# Substitutions in a minibinder against a bacterial phage tail protein

Target, a phage tail protein from bacteria: MSMNGSNLLILANVGTPETPAYQVVGCQRGATIDEQTAEIDASCKSSRNKRVLPGRYSSSISLDGLYVPDDAAFQALRDANRNGELVLIAREEFGEVLETANCLVTAMPQAFPDQDVATISVSLTVDDGWTVVGS

Starting binder: SEEMKELFLEYMEANLRFARLLLKQVKKAAEEGDKEKAKSLRNSMVSAYESMKRNYRKHKKLITEEVREVVEEMKEVYEEFMEIFEKVMQ

Modelled complex:
Amino acid sequence: MSMNGSNLLILANVGTPETPAYQVVGCQRGATIDEQTAEIDASCKSSRNKRVLPGRYSSSISLDGLYVPDDAAFQALRDANRNGELVLIAREEFGEVLETANCLVTAMPQAFPDQDVATISVSLTVDDGWTVVGS
Amino acid sequence: SEEMKELFLEYMEANLRFARLLLKQVKKAAEEGDKEKAKSLRNSMVSAYESMKRNYRKHKKLITEEVREVVEEMKEVYEEFMEIFEKVMQ
Repeated sequence: MSMNGSNLLILANVGTPETPAYQVVGCQRGATIDEQTAEIDASCKSSRNKRVLPGRYSSSISLDGLYVPDDAAFQALRDANRNGELVLIAREEFGEVLETANCLVTAMPQAFPDQDVATISVSLTVDDGWTVVGS
Repeated sequence: SEEMKELFLEYMEANLRFARLLLKQVKKAAEEGDKEKAKSLRNSMVSAYESMKRNYRKHKKLITEEVREVVEEMKEVYEEFMEIFEKVMQ
């Protein structure tokens, strides 16, 4: 019935950084990308109006889903998290643009005591922004 | 359980969605004669199809008619992808 109506699909690299091979991460019921630019206050004492300048850009990814047994993409995320290494992530939106980013896995609840089904949540922080690929 | 069958179907459908994107991209690479892009796209297509086949073999209790239909569509997408890939690499 429902495809979990996310217009967003998150993929993890299961190859090398030099020769990437992307796979769908588990059963993604929900994927959210947050993108923010901090504001720097530039208000003038002589004005009641707030003025702002752009600060640093940041982005994060939240995945909610279920573990699919023998999912190589999930294993890549788990390995990256345990080793403190960045993982190459791709996203697809609306069946169109593919973007990539190196990401730090910041949270990944324990899921797999015996490889039976578990609910997973994965949080990632984008390092140094998104890059458009294939446009 | 029924929840697991639904999630397995969603996984298979996500792989098909990704494969269709890869097919669109390899067609563009072929129009541009971009062999390096085509090689990169092939890595992802092979990985996605192998993942789908591996899970299909291993989790037979989760296979529904909808999953079978997705796998058949994936096979068609994969075959079309490879035809275009071979032409690009000539």

All structures and outcomes here are computed, not measured.

## Leucine 7 to phenylalanine, glutamate 13 to phenylalanine, leucine 21 to tyrosine

In the binder's first helix, Leu7 rests on target Cys27, Arg29 and Leu66, Glu13 grazes target Met3, and Leu21 lies against target Glu92. Computed binding is essentially unchanged, and the starting design remains the parent. Tyr21 reaches target Gly95, Glu96 and Val97, but Phe7 gives up Cys27 and Phe13 finds no steady partner. Gains and losses may cancel.

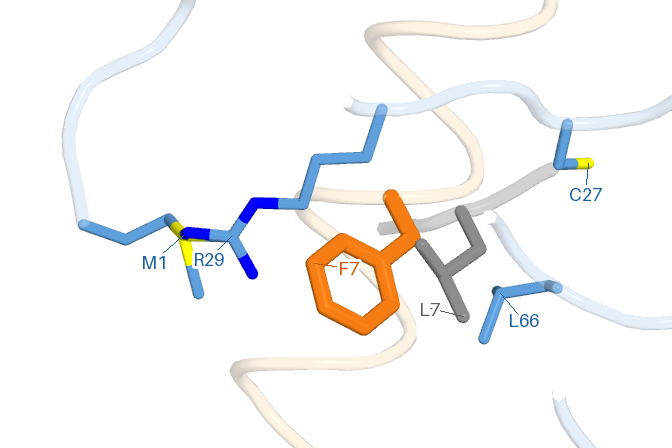
Leucine 7 to phenylalanine near target Cys27, Arg29 and Leu66, with the old side chain gray, the new one orange and target residues blue. Each close-up shows one of several predicted models, with close polar atoms joined by dashes; the description keeps to bonds found in a majority of the models.

## Tyrosine 11 to phenylalanine, leucine 21 to phenylalanine, alanine 48 to serine

Binder Tyr11 covers target Gly26 and Val68, Leu21 meets target Glu92, and Ala48, in the second helix, has no steady contact. Computed binding goes up sharply, and this design becomes the parent. Phe11 lies on target Val24, Gly26 and Cys27, Phe21 spreads over Gly95, Glu96 and Leu98, and Ser48 brushes Tyr22 and Gln23. Nonpolar rings plausibly suit these patches, where glycines expose flat backbone, though no substitution can be credited alone.

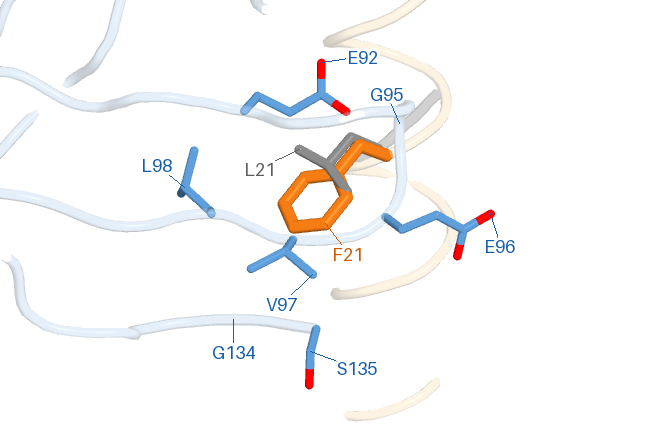
Leucine 21 to phenylalanine near target Gly95, Glu96 and Leu98.

## Lysine 28 to arginine, serine 44 to lysine, lysine 58 to aspartate

Binder Lys28 and Ser44 hydrogen-bond to the target backbone at Ser135 and Tyr22, respectively, while Lys58 forms a salt bridge with target Asp70. The design is strongly disfavored by the calculation, which finds no reliable binding mode. Lysine may be too long for the close approach at position 44, and Asp58 would replace attraction to Asp70 with repulsion.

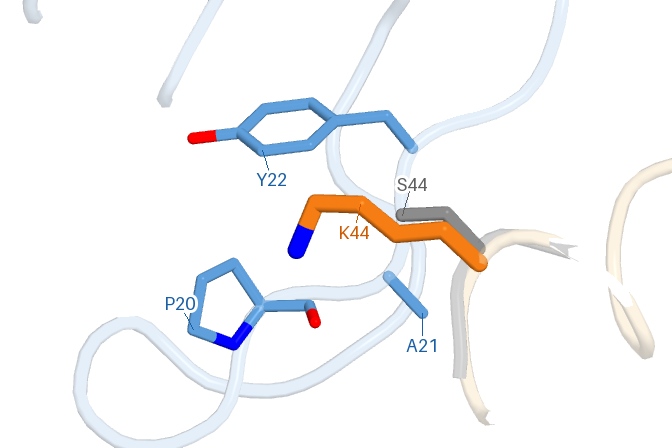
Serine 44 to lysine, overlaid on the parent's pose near target Pro20, Ala21 and Tyr22.

## Phenylalanine 18 to glutamine, serine 44 to proline

Binder Phe18 nestles against target Leu9, Leu11 and Tyr22, and Ser44 bonds to the backbone of that same tyrosine. The predicted effect is strongly negative, and the binder's placement becomes uncertain. Glutamine is probably too polar for this hydrophobic patch, while proline removes a hydroxyl and may distort the helix.

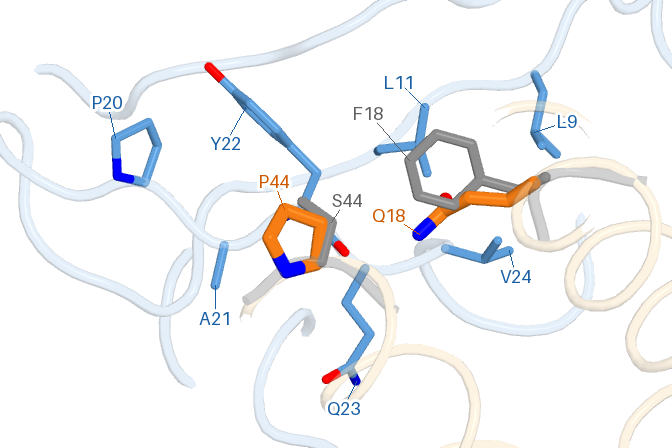
Phenylalanine 18 to glutamine and serine 44 to proline, overlaid on the parent's pose near target Leu9, Leu11 and Tyr22.

## Leucine 7 to methionine, asparagine 15 to isoleucine, asparagine 55 to lysine

Binder Leu7 touches target Cys27 and Arg29, Asn15 sits on target Val24, and Asn55 only skims target Val68. This design comes out ahead in the prediction and is carried forward. Met7 contacts target Arg29 and Leu66, and Ile15 gives Val24 a nonpolar partner. Lys55 lies along Val68 and forms a salt bridge with target Asp71. Lysine's hydrocarbon stem and charged tip seem well matched to a valine beside an acidic loop.

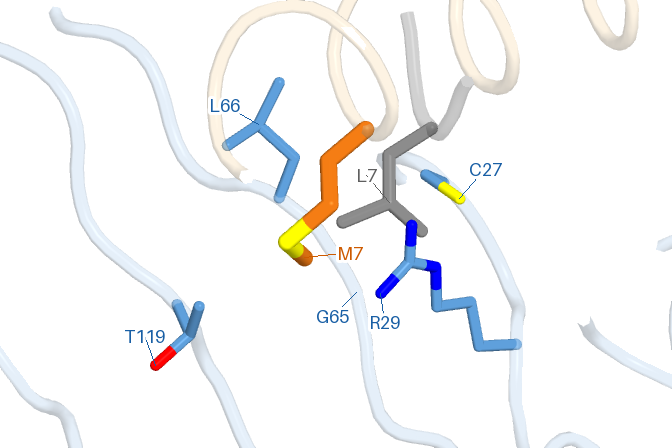
Leucine 7 to methionine near target Cys27, Arg29 and Leu66.

## Methionine 7 to leucine, arginine 54 to lysine

Binder Met7 rests on target Arg29 and Leu66, and Arg54 leans on target Asp70. The predicted effect is neutral, so the parent stays. Leu7 keeps both partners and adds target Cys27, while Lys54 makes no lasting contact. Leucine and methionine appear interchangeable here, which suggests that the previous gain owes more to Ile15 or Lys55.

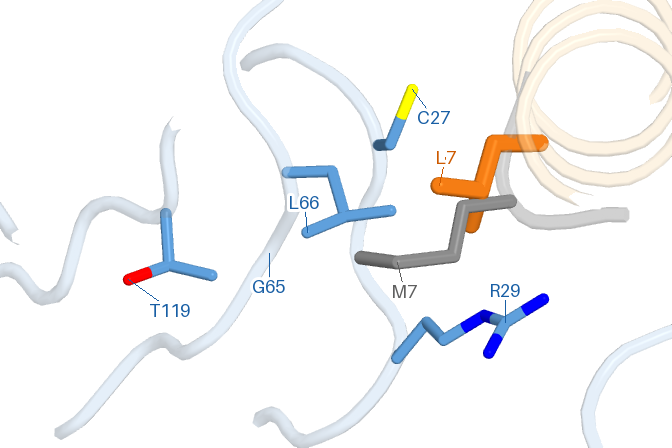
Methionine 7 to leucine near target Cys27, Arg29 and Leu66.

## Methionine 7 to asparagine, alanine 14 to glutamate

Binder Met7 contacts target Arg29 and Leu66, while Ala14 sits just within reach of target Leu9 and Val24. Computed binding goes down. Asn7 retains only Leu66. Glu14 presses against target Val24, Cys27 and Gln28 and bonds to the Gln28 backbone. Those added contacts may not repay the cost of stripping water from polar groups in a largely nonpolar region.

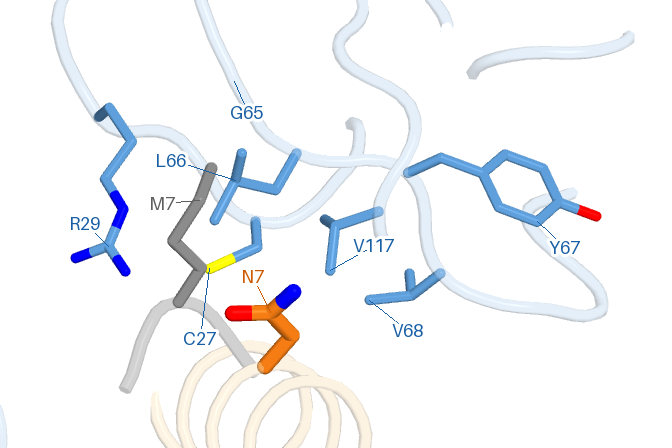
Methionine 7 to asparagine near target Cys27, Arg29 and Leu66.

## Serine 40 to leucine, tyrosine 56 to alanine

In the binder's second helix, Ser40 scarcely reaches target Pro20, and Tyr56 has no steady target contact. The pair is predicted to boost binding, and the design becomes the parent. Leu40 packs against Pro20, and nearby binder Asn43 gains a hydrogen bond to that proline's backbone. Covering the nonpolar ring is a likely benefit, although Ala56, still without a partner, could contribute indirectly.

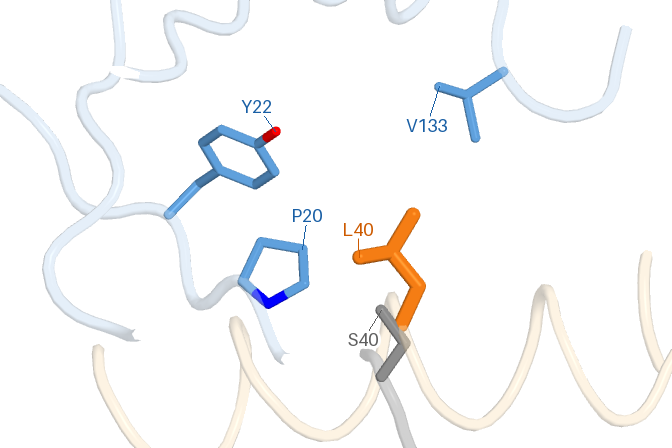
Serine 40 to leucine near target Pro20, Tyr22 and Val133.

## Alanine 14 to phenylalanine, phenylalanine 18 to lysine, lysine 55 to asparagine

Binder Ala14 grazes target Leu9 and Val24, and Phe18 lies on target Leu11 and Tyr22. Lys55 contacts target Val68 and, in this parent, bonds to the Asp70 backbone. The design comes out far behind in the prediction, with no dependable pose. Lys18 would put a charge on a hydrophobic patch, and Phe14 may crowd its neighbors. Asn55 is a less likely cause, since earlier designs dock with it.

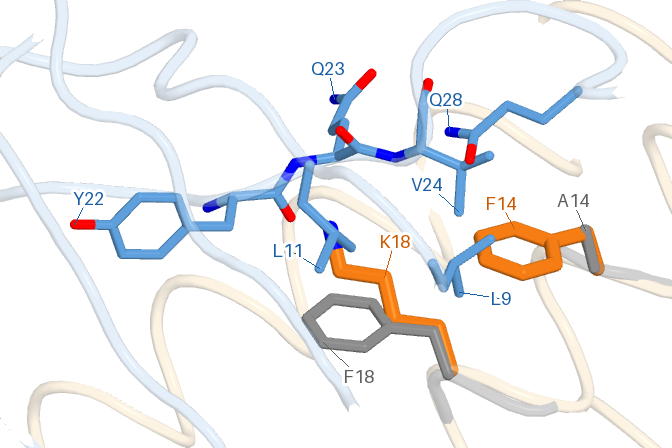
Alanine 14 to phenylalanine and phenylalanine 18 to lysine, overlaid on the parent's pose near target Leu9, Leu11, Tyr22 and Val24.

## Glutamine 25 to lysine, serine 47 to isoleucine, lysine 58 to serine

Binder Gln25 hydrogen-bonds to the backbone of target Glu96, Ser47 bonds to target Gln23, and Lys58 pairs with target Asp70. Computed binding goes down steeply, and the binder shifts position. Ile47 lies against target Val14 and Gln23 without the hydrogen bonds, while Lys25 and Ser58 make only glancing contacts. Losing polar anchors on both helices probably explains the shift.

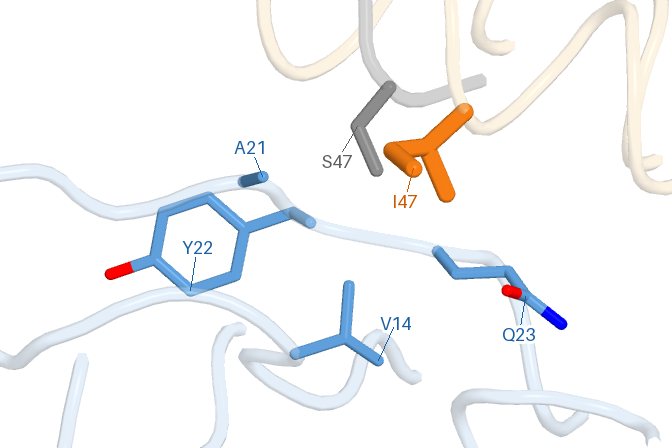
Serine 47 to isoleucine near target Val14 and Gln23.

## Leucine 40 to isoleucine, serine 48 to histidine, histidine 59 to tyrosine

Binder Leu40 covers target Pro20, and Ser48 bonds to the backbone of target Tyr22. His59, in a binder loop, touches target Pro69 and bonds to Asp70. The substitutions are predicted to diminish binding greatly, leaving the arrangement of the complex unresolved. Histidine may not fit where alanine and serine both do, and tyrosine may miss the bond to Asp70.

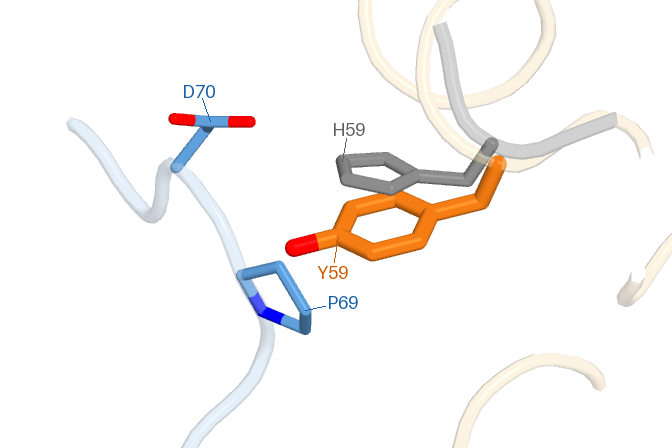
Histidine 59 to tyrosine, overlaid on the parent's pose near target Pro69 and Asp70.

## Methionine 7 to leucine, phenylalanine 18 to valine, glutamine 25 to serine

Binder Met7 now spans target Cys27, Leu66, Val68 and Val117. Phe18 rests on target Leu11 and Tyr22, and Gln25 bonds to the target backbone at Glu96. The calculation strongly disfavors this design and cannot place it with confidence. Since Leu7 is tolerated earlier, suspicion falls on the other substitutions. Valine is nonpolar but perhaps too small to replace the ring, and serine may fall short of Glu96.

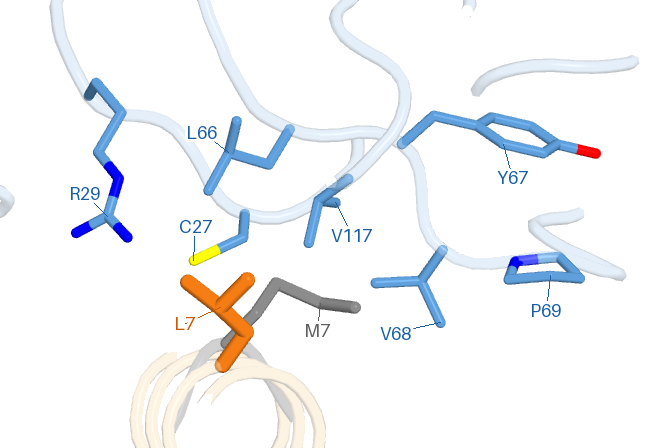
Methionine 7 to leucine near target Cys27, Leu66, Val68 and Val117.

## Glutamate 10 to asparagine, lysine 24 to arginine, lysine 55 to glutamate

Binder Glu10 and Lys24 form salt bridges with target Arg29 and Glu96, respectively, and Lys55 contacts target Val68 and the Asp70 backbone. The predicted effect is markedly negative. Both salt bridges disappear, although Arg24 preserves a bond to the backbone of target Gly95. Glu55 brings a negative charge close to Asp70, and that repulsion is a likely contributor.

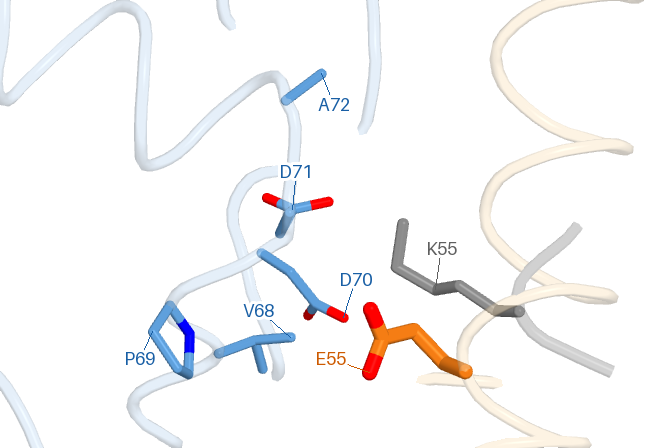
Lysine 55 to glutamate near target Val68, Asp70 and Asp71.

## Methionine 7 to leucine, arginine 17 to lysine, phenylalanine 21 to tryptophan

Binder Met7 lies in the patch around target Leu66. Arg17 bonds to the backbone of target Asn7 and pairs with Glu92, while Phe21 covers target Glu92 and Gly95 through Leu98. Computed binding goes down substantially. Leu7 keeps Leu66, but Lys17 only brushes arginine's partners, and Trp21 loses Glu96 and Val97. Arginine's broad guanidinium group can probably bridge sites that lysine cannot, and tryptophan may be too bulky.

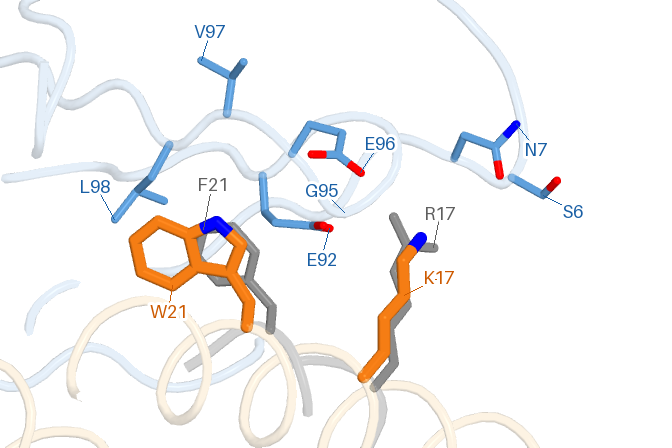
Phenylalanine 21 to tryptophan and arginine 17 to lysine near target Asn7, Glu92, Gly95 and Leu98.

## Glutamate 10 to serine, phenylalanine 21 to valine, lysine 28 to glutamine

Binder Glu10 touches target Cys27 and pairs with Arg29, Phe21 covers the target loop around Gly95, and Lys28 grazes target Glu96. The design comes out level in the prediction, and the parent is retained. Ser10 loses the salt bridge, Val21 keeps only Gly95, and Gln28 has no steady partner. The contacts do not explain this tolerance, but neither the Glu10 salt bridge nor the ring at 21 appears essential.

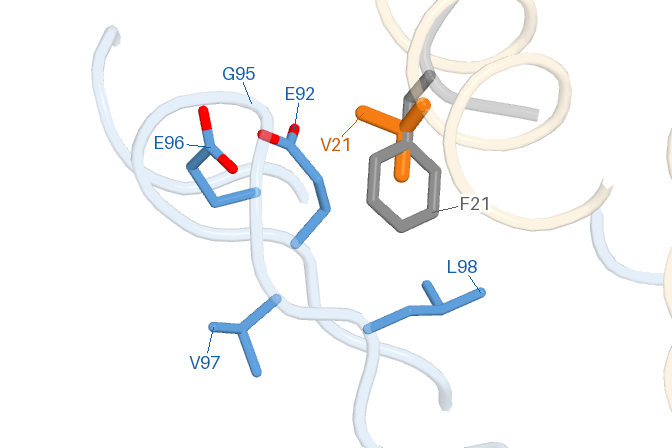
Phenylalanine 21 to valine near target Glu92, Gly95 and Leu98.

## Phenylalanine 11 to lysine, lysine 37 to valine, serine 47 to methionine

Binder Phe11 lies across target Val24, Gly26 and Val68, Lys37 touches target Gly134, and Ser47 hydrogen-bonds to target Gln23. The design falls far behind in the prediction, and no credible complex emerges. Lys11 would bring a charge to a nonpolar surface, and Met47 lacks serine's hydroxyl. Either could account for the loss.

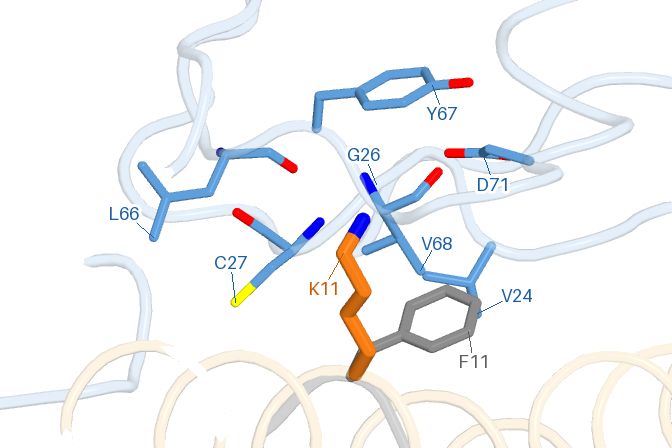
Phenylalanine 11 to lysine, overlaid on the parent's pose near target Val24, Gly26 and Val68.

## Isoleucine 15 to arginine, leucine 40 to histidine

Binder Ile15 rests on target Val24, and Leu40 on target Pro20. Together the substitutions are predicted to diminish binding severely, and the pose is undetermined. Earlier designs dock with asparagine and serine at these positions, so polarity alone is an unlikely explanation. Arginine's size and charge, or histidine's rigid ring, may be the difficulty.

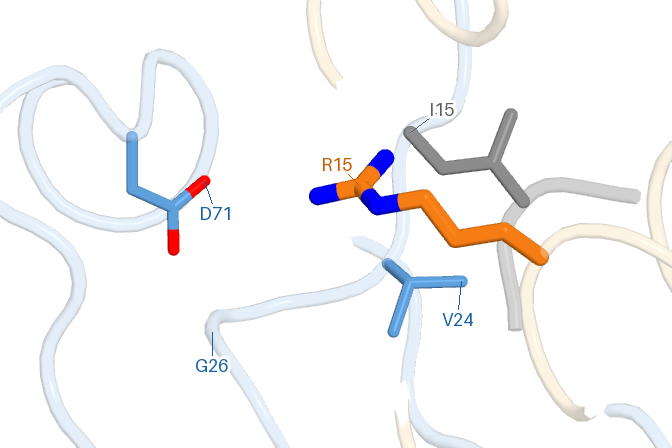
Isoleucine 15 to arginine near target Val24, Gly26 and Asp71.

## What this target wants from a binder

The best design is the one that introduces Leu40 and Ala56, and it inherits Met7, Phe11, Ile15, Phe21, Ser48 and Lys55. Its modelled interface is confident, and its predicted binding is far better than that of the starting binder.

Final binder: SEEMKEMFLEFMEAILRFARFLLKQVKKAAEEGDKEKAKLLRNSMVSSYESMKRKARKHKKLITEEVREVVEEMKEVYEEFMEIFEKVMQ

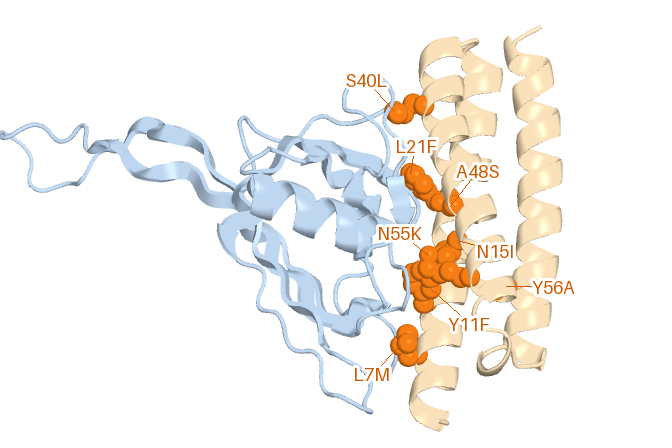
The final complex, with the target pale blue, the binder pale orange and side chains that differ from the start as orange spheres.

Substitutions are tested in groups, so the preferences at single positions are inferences. On the first helix, the predictions favor a nonpolar face: methionine or leucine at 7 for target Leu66, phenylalanine at 11 and isoleucine at 15 for target Val24, and phenylalanine at 18 for target Leu11 and Tyr22. Every design that replaces Phe18 loses its pose. Binder Arg17 supplies a polar anchor to target Asn7 and Glu92, while position 21 accepts either phenylalanine or valine.

On the second helix, the predictions favor leucine at 40 over target Pro20 and small serines at 44, 47 and 48 along target Tyr22 and Gln23. Lysines at 55 and 58, followed by histidine at 59, suit the target's acidic loop around Asp70.

The calculations disfavor designs that put charges on the nonpolar face, add bulk at position 14 or in place of those serines, or bring acidic side chains near target Asp70.